Fitting a helical minibinder to a SnoaL-like protein

The site on this bacterial SnoaL-like domain-containing protein posed a problem of mixed chemistry. Aromatic rings and other greasy side chains lay beside charged residues and loops with exposed backbone. A binder had to cover the oily parts without burying polar groups that would rather stay in water.

The target sequence: MMTHYSDNTLKVAHQGFEFFTQGLATGEWQKFLDMLTEDFTFWFPMGEFHGLNVGKERAKEFFTYVSESFHTGIQISSLDRVTSNETTVVFEFRDEGLFLGKPYKNRVAVSFDVRGDKICSYREYFGSDGKSN

The starting 66-residue minibinder: SLSKEETFLAGFMIYYMIQDGTVTEEEVEKHPPEVEEVDGSLTFTFEDQVIKVNIDEFIDRYLGRQ

Structure prediction before any mutation:
Amino acid sequence: MMTHYSDNTLKVAHQGFEFFTQGLATGEWQKFLDMLTEDFTFWFPMGEFHGLNVGKERAKEFFTYVSESFHTGIQISSLDRVTSNETTVVFEFRDEGLFLGKPYKNRVAVSFDVRGDKICSYREYFGSDGKSN
Amino acid sequence: SLSKEETFLAGFMIYYMIQDGTVTEEEVEKHPPEVEEVDGSLTFTFEDQVIKVNIDEFIDRYLGRQ
């Protein structure tokens, strides 16, 4: 069996992203959670979960909270760019949904760190320009 | 009390307040604001200021763009 960090890193991260996409759309997170290490951490920029969060139990609370906050879930409408090195894959994507009866659309970057056949770290970033026409 | 959706929205609003310098991340961590919904707005009571943000205007301006 050949092990190559970048090949494995991309394979694990893309499988994780597929389950992450399903979780956002449907609220079914178990497949994604099963890909996380026991010492998994995630970083989120806002709200109750802002900053560094540790463990799979905390992760389950967070991802469930996110999907449940959108009436019909969040759909990833476009995967715009994938960038990687030996341990990290960054997904730049657009998502959309319905939030408080209004269209939600956003550009998001999510970073996965991979260890072995699992994801050990998650970081999420939003764009903010505050400007509109 | 706030709905789940309003609680999530408050997080976005505070995030942009930090980004534009209205409050600092340190201030929010040390003294999280009390948040109340009043007449279609969220009102944030920080230690030194009170900030009111209209829900519909915020969503349209910050969360309806690509």

The binder's first helix lay across target M46, Y65, F99 and F126, while its third ran past target K102 and K105. Every structure and binding outcome here came from computation, not experiment. A script chose the mutations and applied them to the working design, meaning the best one so far.

1. Y16->F + R65->E. Binder Y16, in the first helix, rested on target S128, and R65, in the tail, formed a salt bridge with target D129. The pair was predicted to leave binding about the same, and was not kept. F16 touched target S128 and D129, while E65 moved against target K105, which binder Q66 no longer reached. The original salt bridge seemed dispensable.

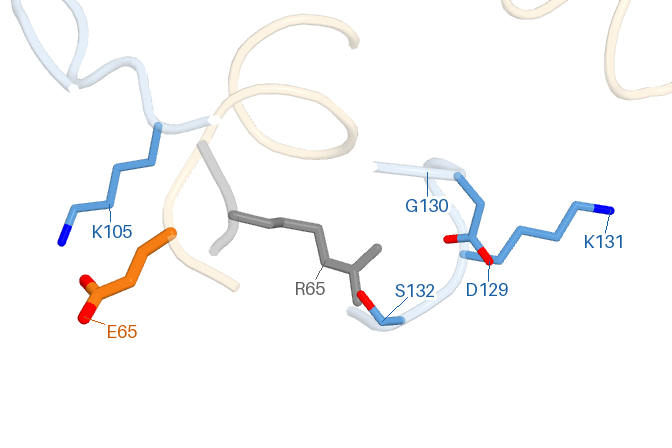
R65->E near target K105 and D129, with the old side chain gray, the new one orange and target residues blue. Dashes in these pictures mark polar contacts in a single prediction; the text counts only contacts that most of the models share.

2. E5->P + Y15->F. In the first helix, E5 lay against target F99 and L100, and Y15 against target P45, M46 and F126. Predicted engagement of the target intensified, and this became the working design. P5 touched target S69 and L100, and F15 touched P45, M46 and G127. Shedding a charge and a hydroxyl beside greasy residues may have helped, and proline is well tolerated near a helix's start, but neither mutation was tested alone.

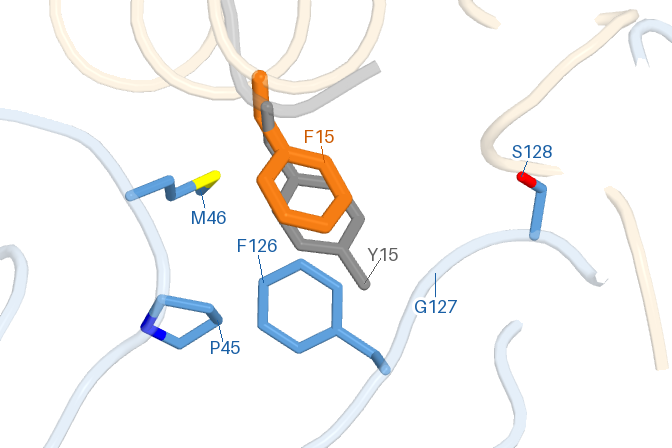
Y15->F beside target P45, M46, F126 and G127.

3. G11->Y + Y16->T. Binder G11 only grazed target M46 and G47, while Y16 lay along the target loop at G127 and S128. The variant was a far weaker predicted binder than the working design. It could not be placed reliably on the target, so contacts offered no explanation. Threonine's shorter reach and tyrosine's added bulk were both possible causes.

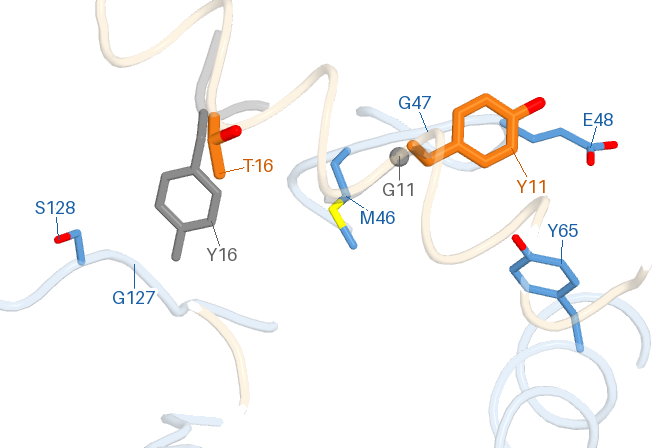
G11->Y and Y16->T with target M46, G47, G127 and S128.

4. R65->N. In the working design, this tail arginine only brushed target K105, N106 and R107. What the mutation did to predicted binding was improve it, and it was carried forward. N65 hardly met target K105, but binder Y16 gained a hydrogen bond to the backbone of target S128, and binder Y62 also reached S128. Removing a positive charge near lysine and arginine may have eased repulsion, although glutamate here had brought no net gain alongside Y16->F.

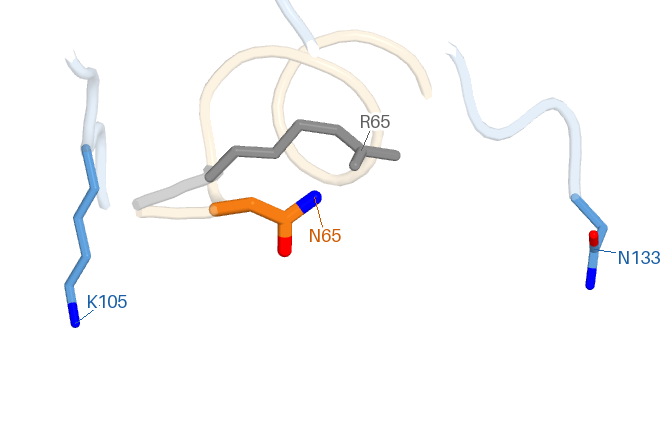
R65->N near target K105 and N133.

5. F8->I + F12->L + E29->R. Binder F8 sat in a pocket lined by target F44, M46, Y65, V66, S69, F70 and F99. F12 covered target M46 and F126, and E29, in the second helix, skimmed target H50. The predicted outcome was a large loss of affinity, with no dependable bound structure. Isoleucine probably filled the aromatic pocket poorly, though the three mutations could not be separated.

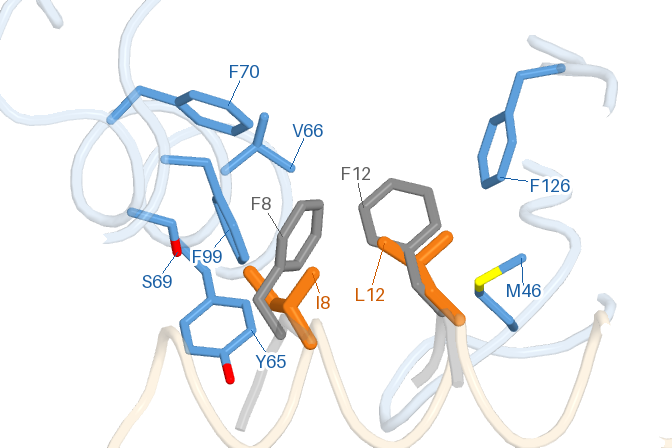
F8->I and F12->L among target M46, Y65, F70, F99 and F126.

6. Y16->K. The tyrosine lay on target G127 and S128 and hydrogen-bonded to the S128 backbone. This change alone worsened modelled binding sharply. K16 scarcely reached S128, and further along the helix binder K4, F8 and L9 lost their respective contacts with target Y65, F44 and L100. A flat ring against this loop apparently steadied the whole helix in a way that a flexible, charged chain could not.

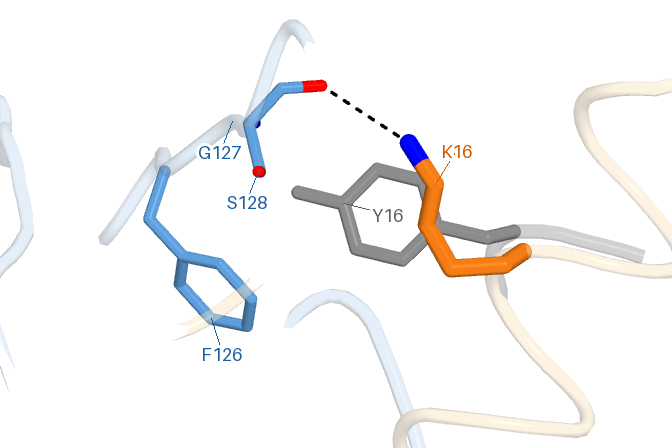
Y16->K beside target F126, G127 and S128.

7. Y16->W + D56->E + Q66->R. Binder Y16 held the target's S128 loop, D56 in the third helix touched target K102, and the terminal Q66 hydrogen-bonded to target R94 and lay against K105. Computed engagement waned drastically, and no convincing complex emerged. Tryptophan may have been too large for the loop, or the new arginine may have been repelled by target R94 and K105.

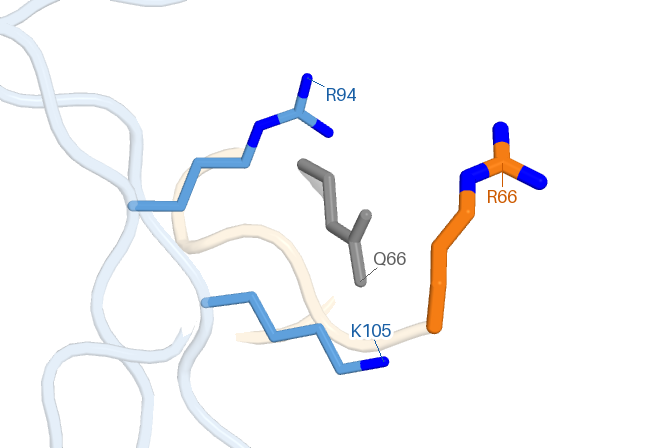
Q66->R near target R94 and K105, with the variant laid onto the earlier design's pose.

8. F12->S + F15->Y. Both binder rings covered target M46 and F126, and F15 also met target P45. The variant was expected to bind far more weakly than the working design, and its placement was uncertain. The starting design had accommodated tyrosine at 15, so suspicion fell mainly on serine, which is too small and polar to cover a greasy patch.

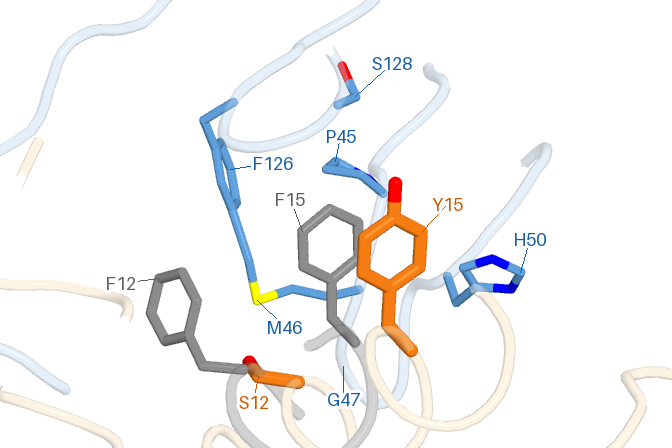
F12->S and F15->Y with target P45, M46 and F126.

9. L9->A + I55->T. Binder L9 leaned on target F99 and L100, while I55, in the third helix, only just reached L100. The effect on predicted binding was an improvement, and both mutations joined the working design. A9 kept target F99, T55 settled against L100, and binder F12 gained F99, though binder E6 lost its hold on L100. Smaller side chains perhaps let the helices seat more closely around this protruding pair.

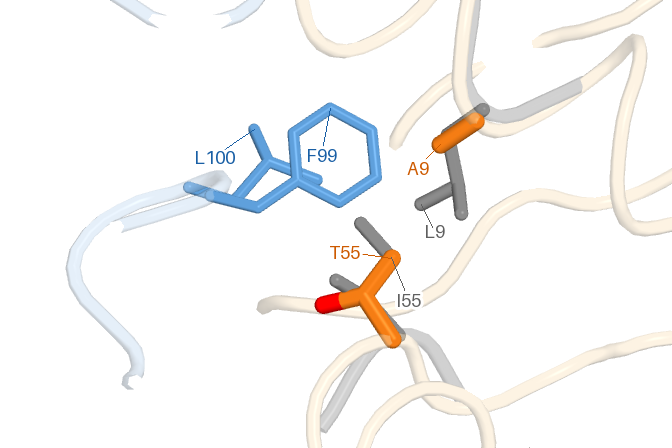
L9->A and I55->T around target F99 and L100.

10. P5->A + F15->L + L63->G. Binder P5 touched target S69 and L100, and F15 covered target P45, M46 and F126. L63, late in the third helix, rested on target F99 and N106 and made a backbone-to-backbone hydrogen bond with K105. The prediction was a steep drop in affinity, without a trustworthy pose. All three mutations removed nonpolar surface, and glycine may also have loosened the backbone that paired with the target strand.

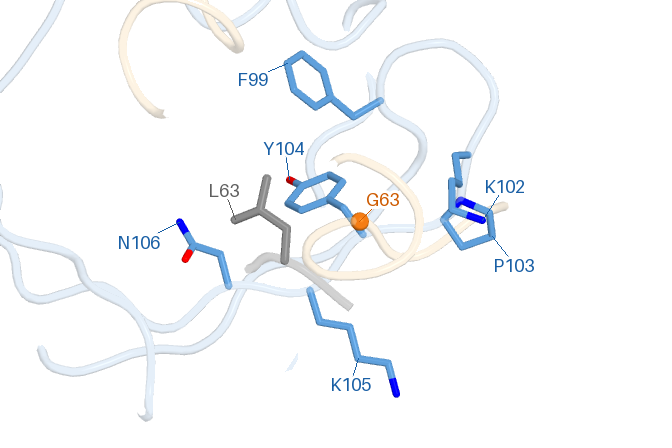
L63->G near target F99, K105 and N106, with the variant laid onto the earlier design's pose.

11. F8->K + Y16->F. Binder F8 filled the pocket around target Y65, F70 and F99, and Y16 hydrogen-bonded to the target S128 backbone. Together the mutations made modelled binding much worse, and left the binder without a settled position. Burying lysine's charge among aromatic rings was the likelier problem, since F16 had been tolerated in trial 1, although Y16 had since acquired a hydrogen bond to lose.

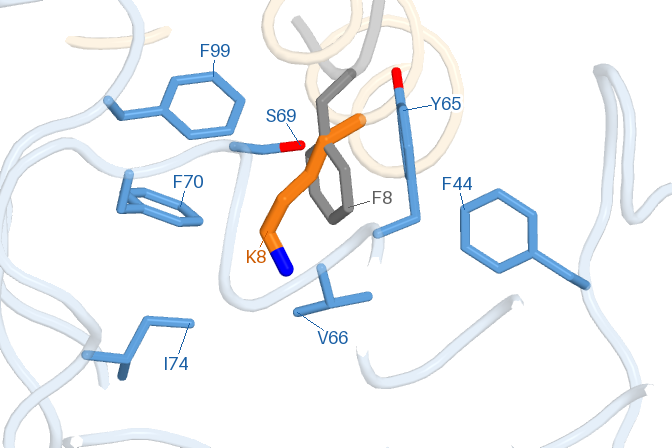
F8->K among target F44, Y65, V66, F70 and F99.

12. P5->E + Y16->A. Binder P5 met target S69 and L100, while Y16 lay over target G127 and S128. Predicted engagement fell away sharply. The restored E5 touched target S69 and F99 and hydrogen-bonded to the backbones of H71 and L100, but A16 made no lasting contact, and binder F12 lost target F99. The new hydrogen bonds seemingly could not pay for the missing ring, in line with trial 6.

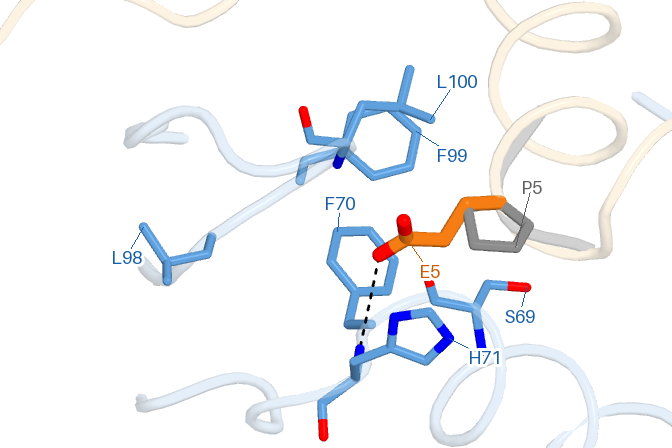
P5->E near target S69, H71, F99 and L100.

13. F8->Y + G64->Y. Binder F8 occupied the aromatic pocket, and G64, at the start of the tail, lightly touched target K105. This variant was a much poorer predicted binder, with no reliable docking arrangement. The pocket may have had no partner for a buried hydroxyl, or the tail may have needed glycine's freedom to turn.

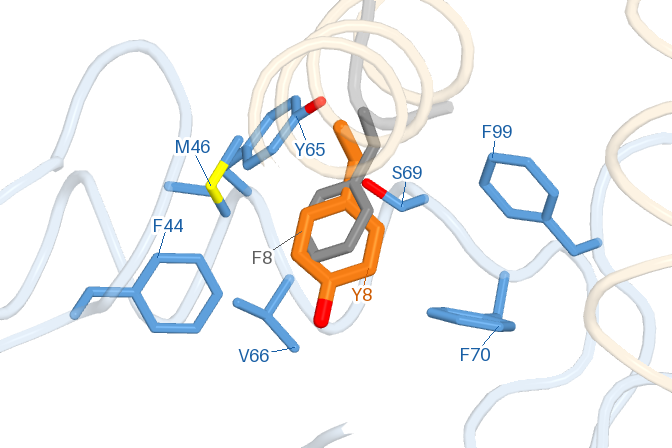
F8->Y among target M46, Y65, F70 and F99.

14. K4->R + I59->A. Binder K4 formed a salt bridge with target E68, and I59, in the third helix, lay against target F99, K102 and Y104. The pair greatly reduced computed binding. R4 preserved the bridge and added target Y65 and S69, whereas A59 retained only K102. Binder F12 also lost target F99, and Y16 lost its hydrogen bond. The gap left by isoleucine seemed the more plausible cause.

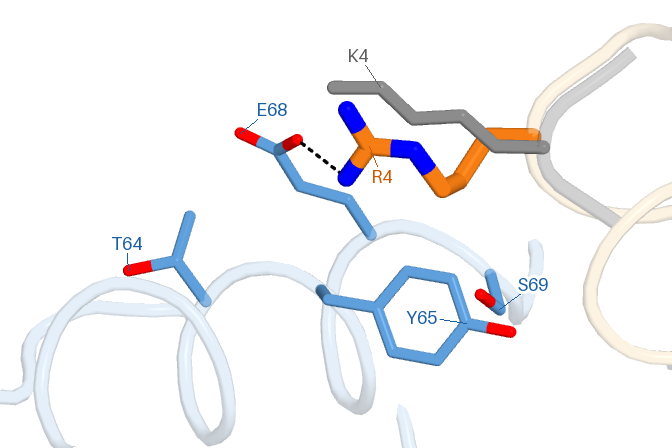
K4->R beside target Y65, E68 and S69.

15. F8->W + F12->M. Binder F8 sat in its pocket, with F12 next to it on target M46, F99 and F126. The predicted outcome was a major loss of affinity. W8 kept the pocket contacts and added target F44, while M12 held M46 and F126. Binder P5 shifted from target S69 to F99, and Y16 lost its hydrogen bond. The larger ring may have levered the helix out of position despite touching more of the target.

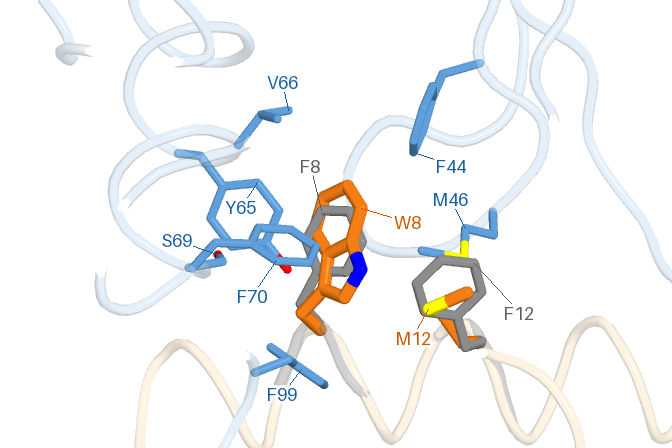
F8->W and F12->M with target F44, M46, Y65, F70 and F99.

16. E6->L + G11->E + F12->L. Binder E6 made only glancing contact with target L100, as did G11 with target M46 and G47. F12 covered target M46, F99 and F126. Modelled binding improved greatly, and all three mutations entered the working design. L6 lay against target L100, and L12 kept M46 and F126. E11 rested on M46 and G47 and hydrogen-bonded to target Y65 and the E48 backbone, while binder T7 and the F8 backbone also engaged Y65. Glutamate plausibly satisfied polar groups at the pocket's rim, though the credit was shared. Leucine's acceptance at 12 also pointed away from it as the cause in trial 5.

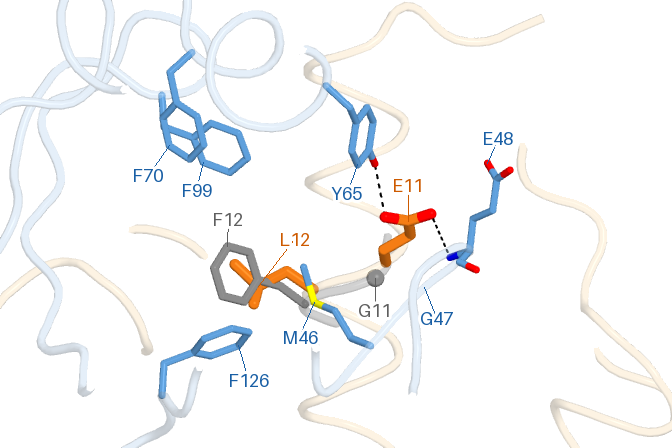
G11->E and F12->L with target M46, G47, E48, Y65 and F126.

17. E11->Q + L63->M. Binder E11 bridged target Y65 and the E48 backbone, while L63 touched target F99, Y104 and N106. Predicted engagement waned. Q11 kept the hydrogen bond to Y65 but not the one to E48, and binder T7 and the F8 backbone lost their links to Y65. M63 traded target N106 for F70 and kept its backbone bond to K105. A neutral amide is a weaker hydrogen-bond acceptor than a carboxylate, which may explain the decline, although methionine could have contributed.

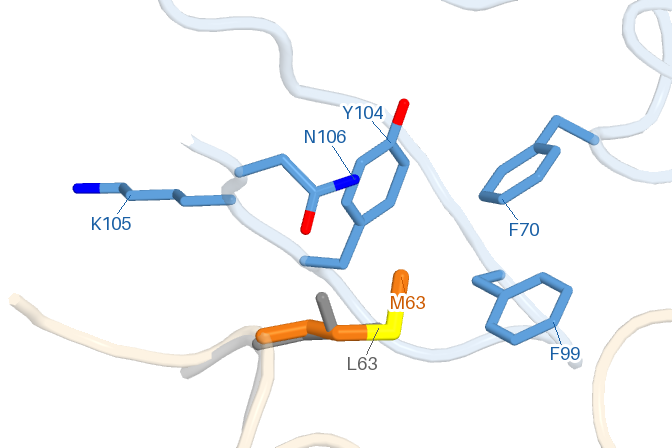
L63->M near target F70, F99, Y104, K105 and N106.

18. L6->M + E11->Y. Binder L6 lay on target L100, and E11 held target Y65 and the E48 backbone. The variant was a weaker predicted binder than the working design. M6 still met L100 and Y11 still covered target M46 and G47, but both of glutamate's hydrogen bonds vanished, along with the same neighboring links to Y65. Covering the rim was apparently no substitute for bonding to it.

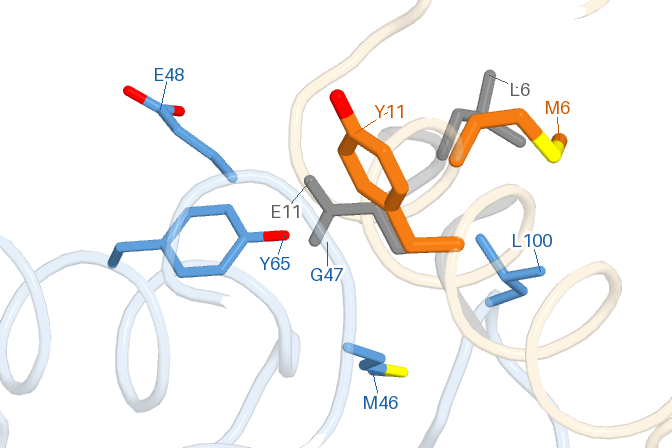
L6->M and E11->Y with target M46, G47, E48, Y65 and L100.

The best design overall came from trial 16, with a confidently modelled interface and far better predicted binding than the start. It carried E5->P + E6->L + L9->A + G11->E + F12->L + Y15->F + I55->T + R65->N.

Its sequence: SLSKPLTFAAELMIFYMIQDGTVTEEEVEKHPPEVEEVDGSLTFTFEDQVIKVNTDEFIDRYLGNQ

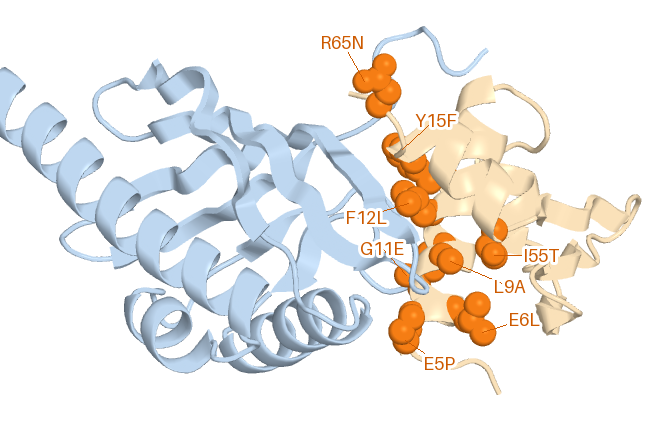
The whole final complex, with the target pale blue, the binder pale orange and the side chains that differ from the start as orange spheres.

The predictions favored a first helix anchored by phenylalanine at binder position 8, in the pocket formed by target M46, Y65, F70 and F99. Every variant that replaced it fared far worse, though always with other mutations present. They also favored glutamate at 11 for target Y65 and the E48 backbone, nonpolar leucine and phenylalanine at 12 and 15 over target M46 and F126, and tyrosine at 16 against the target's S128 loop.

Around target F99 and L100, the preferred combination was leucine at binder position 6, small residues at 9 and 55, and full-sized hydrophobic ones at 59 and 63. At the edges, binder K4 and D60 paired with target E68 and K102, and neutral asparagine outperformed arginine at binder position 65. The models argued against putting charge, a hydroxyl or extra bulk in the pocket, stripping the ring from 16, shrinking 59 or 63, and giving up the carboxylate at 11.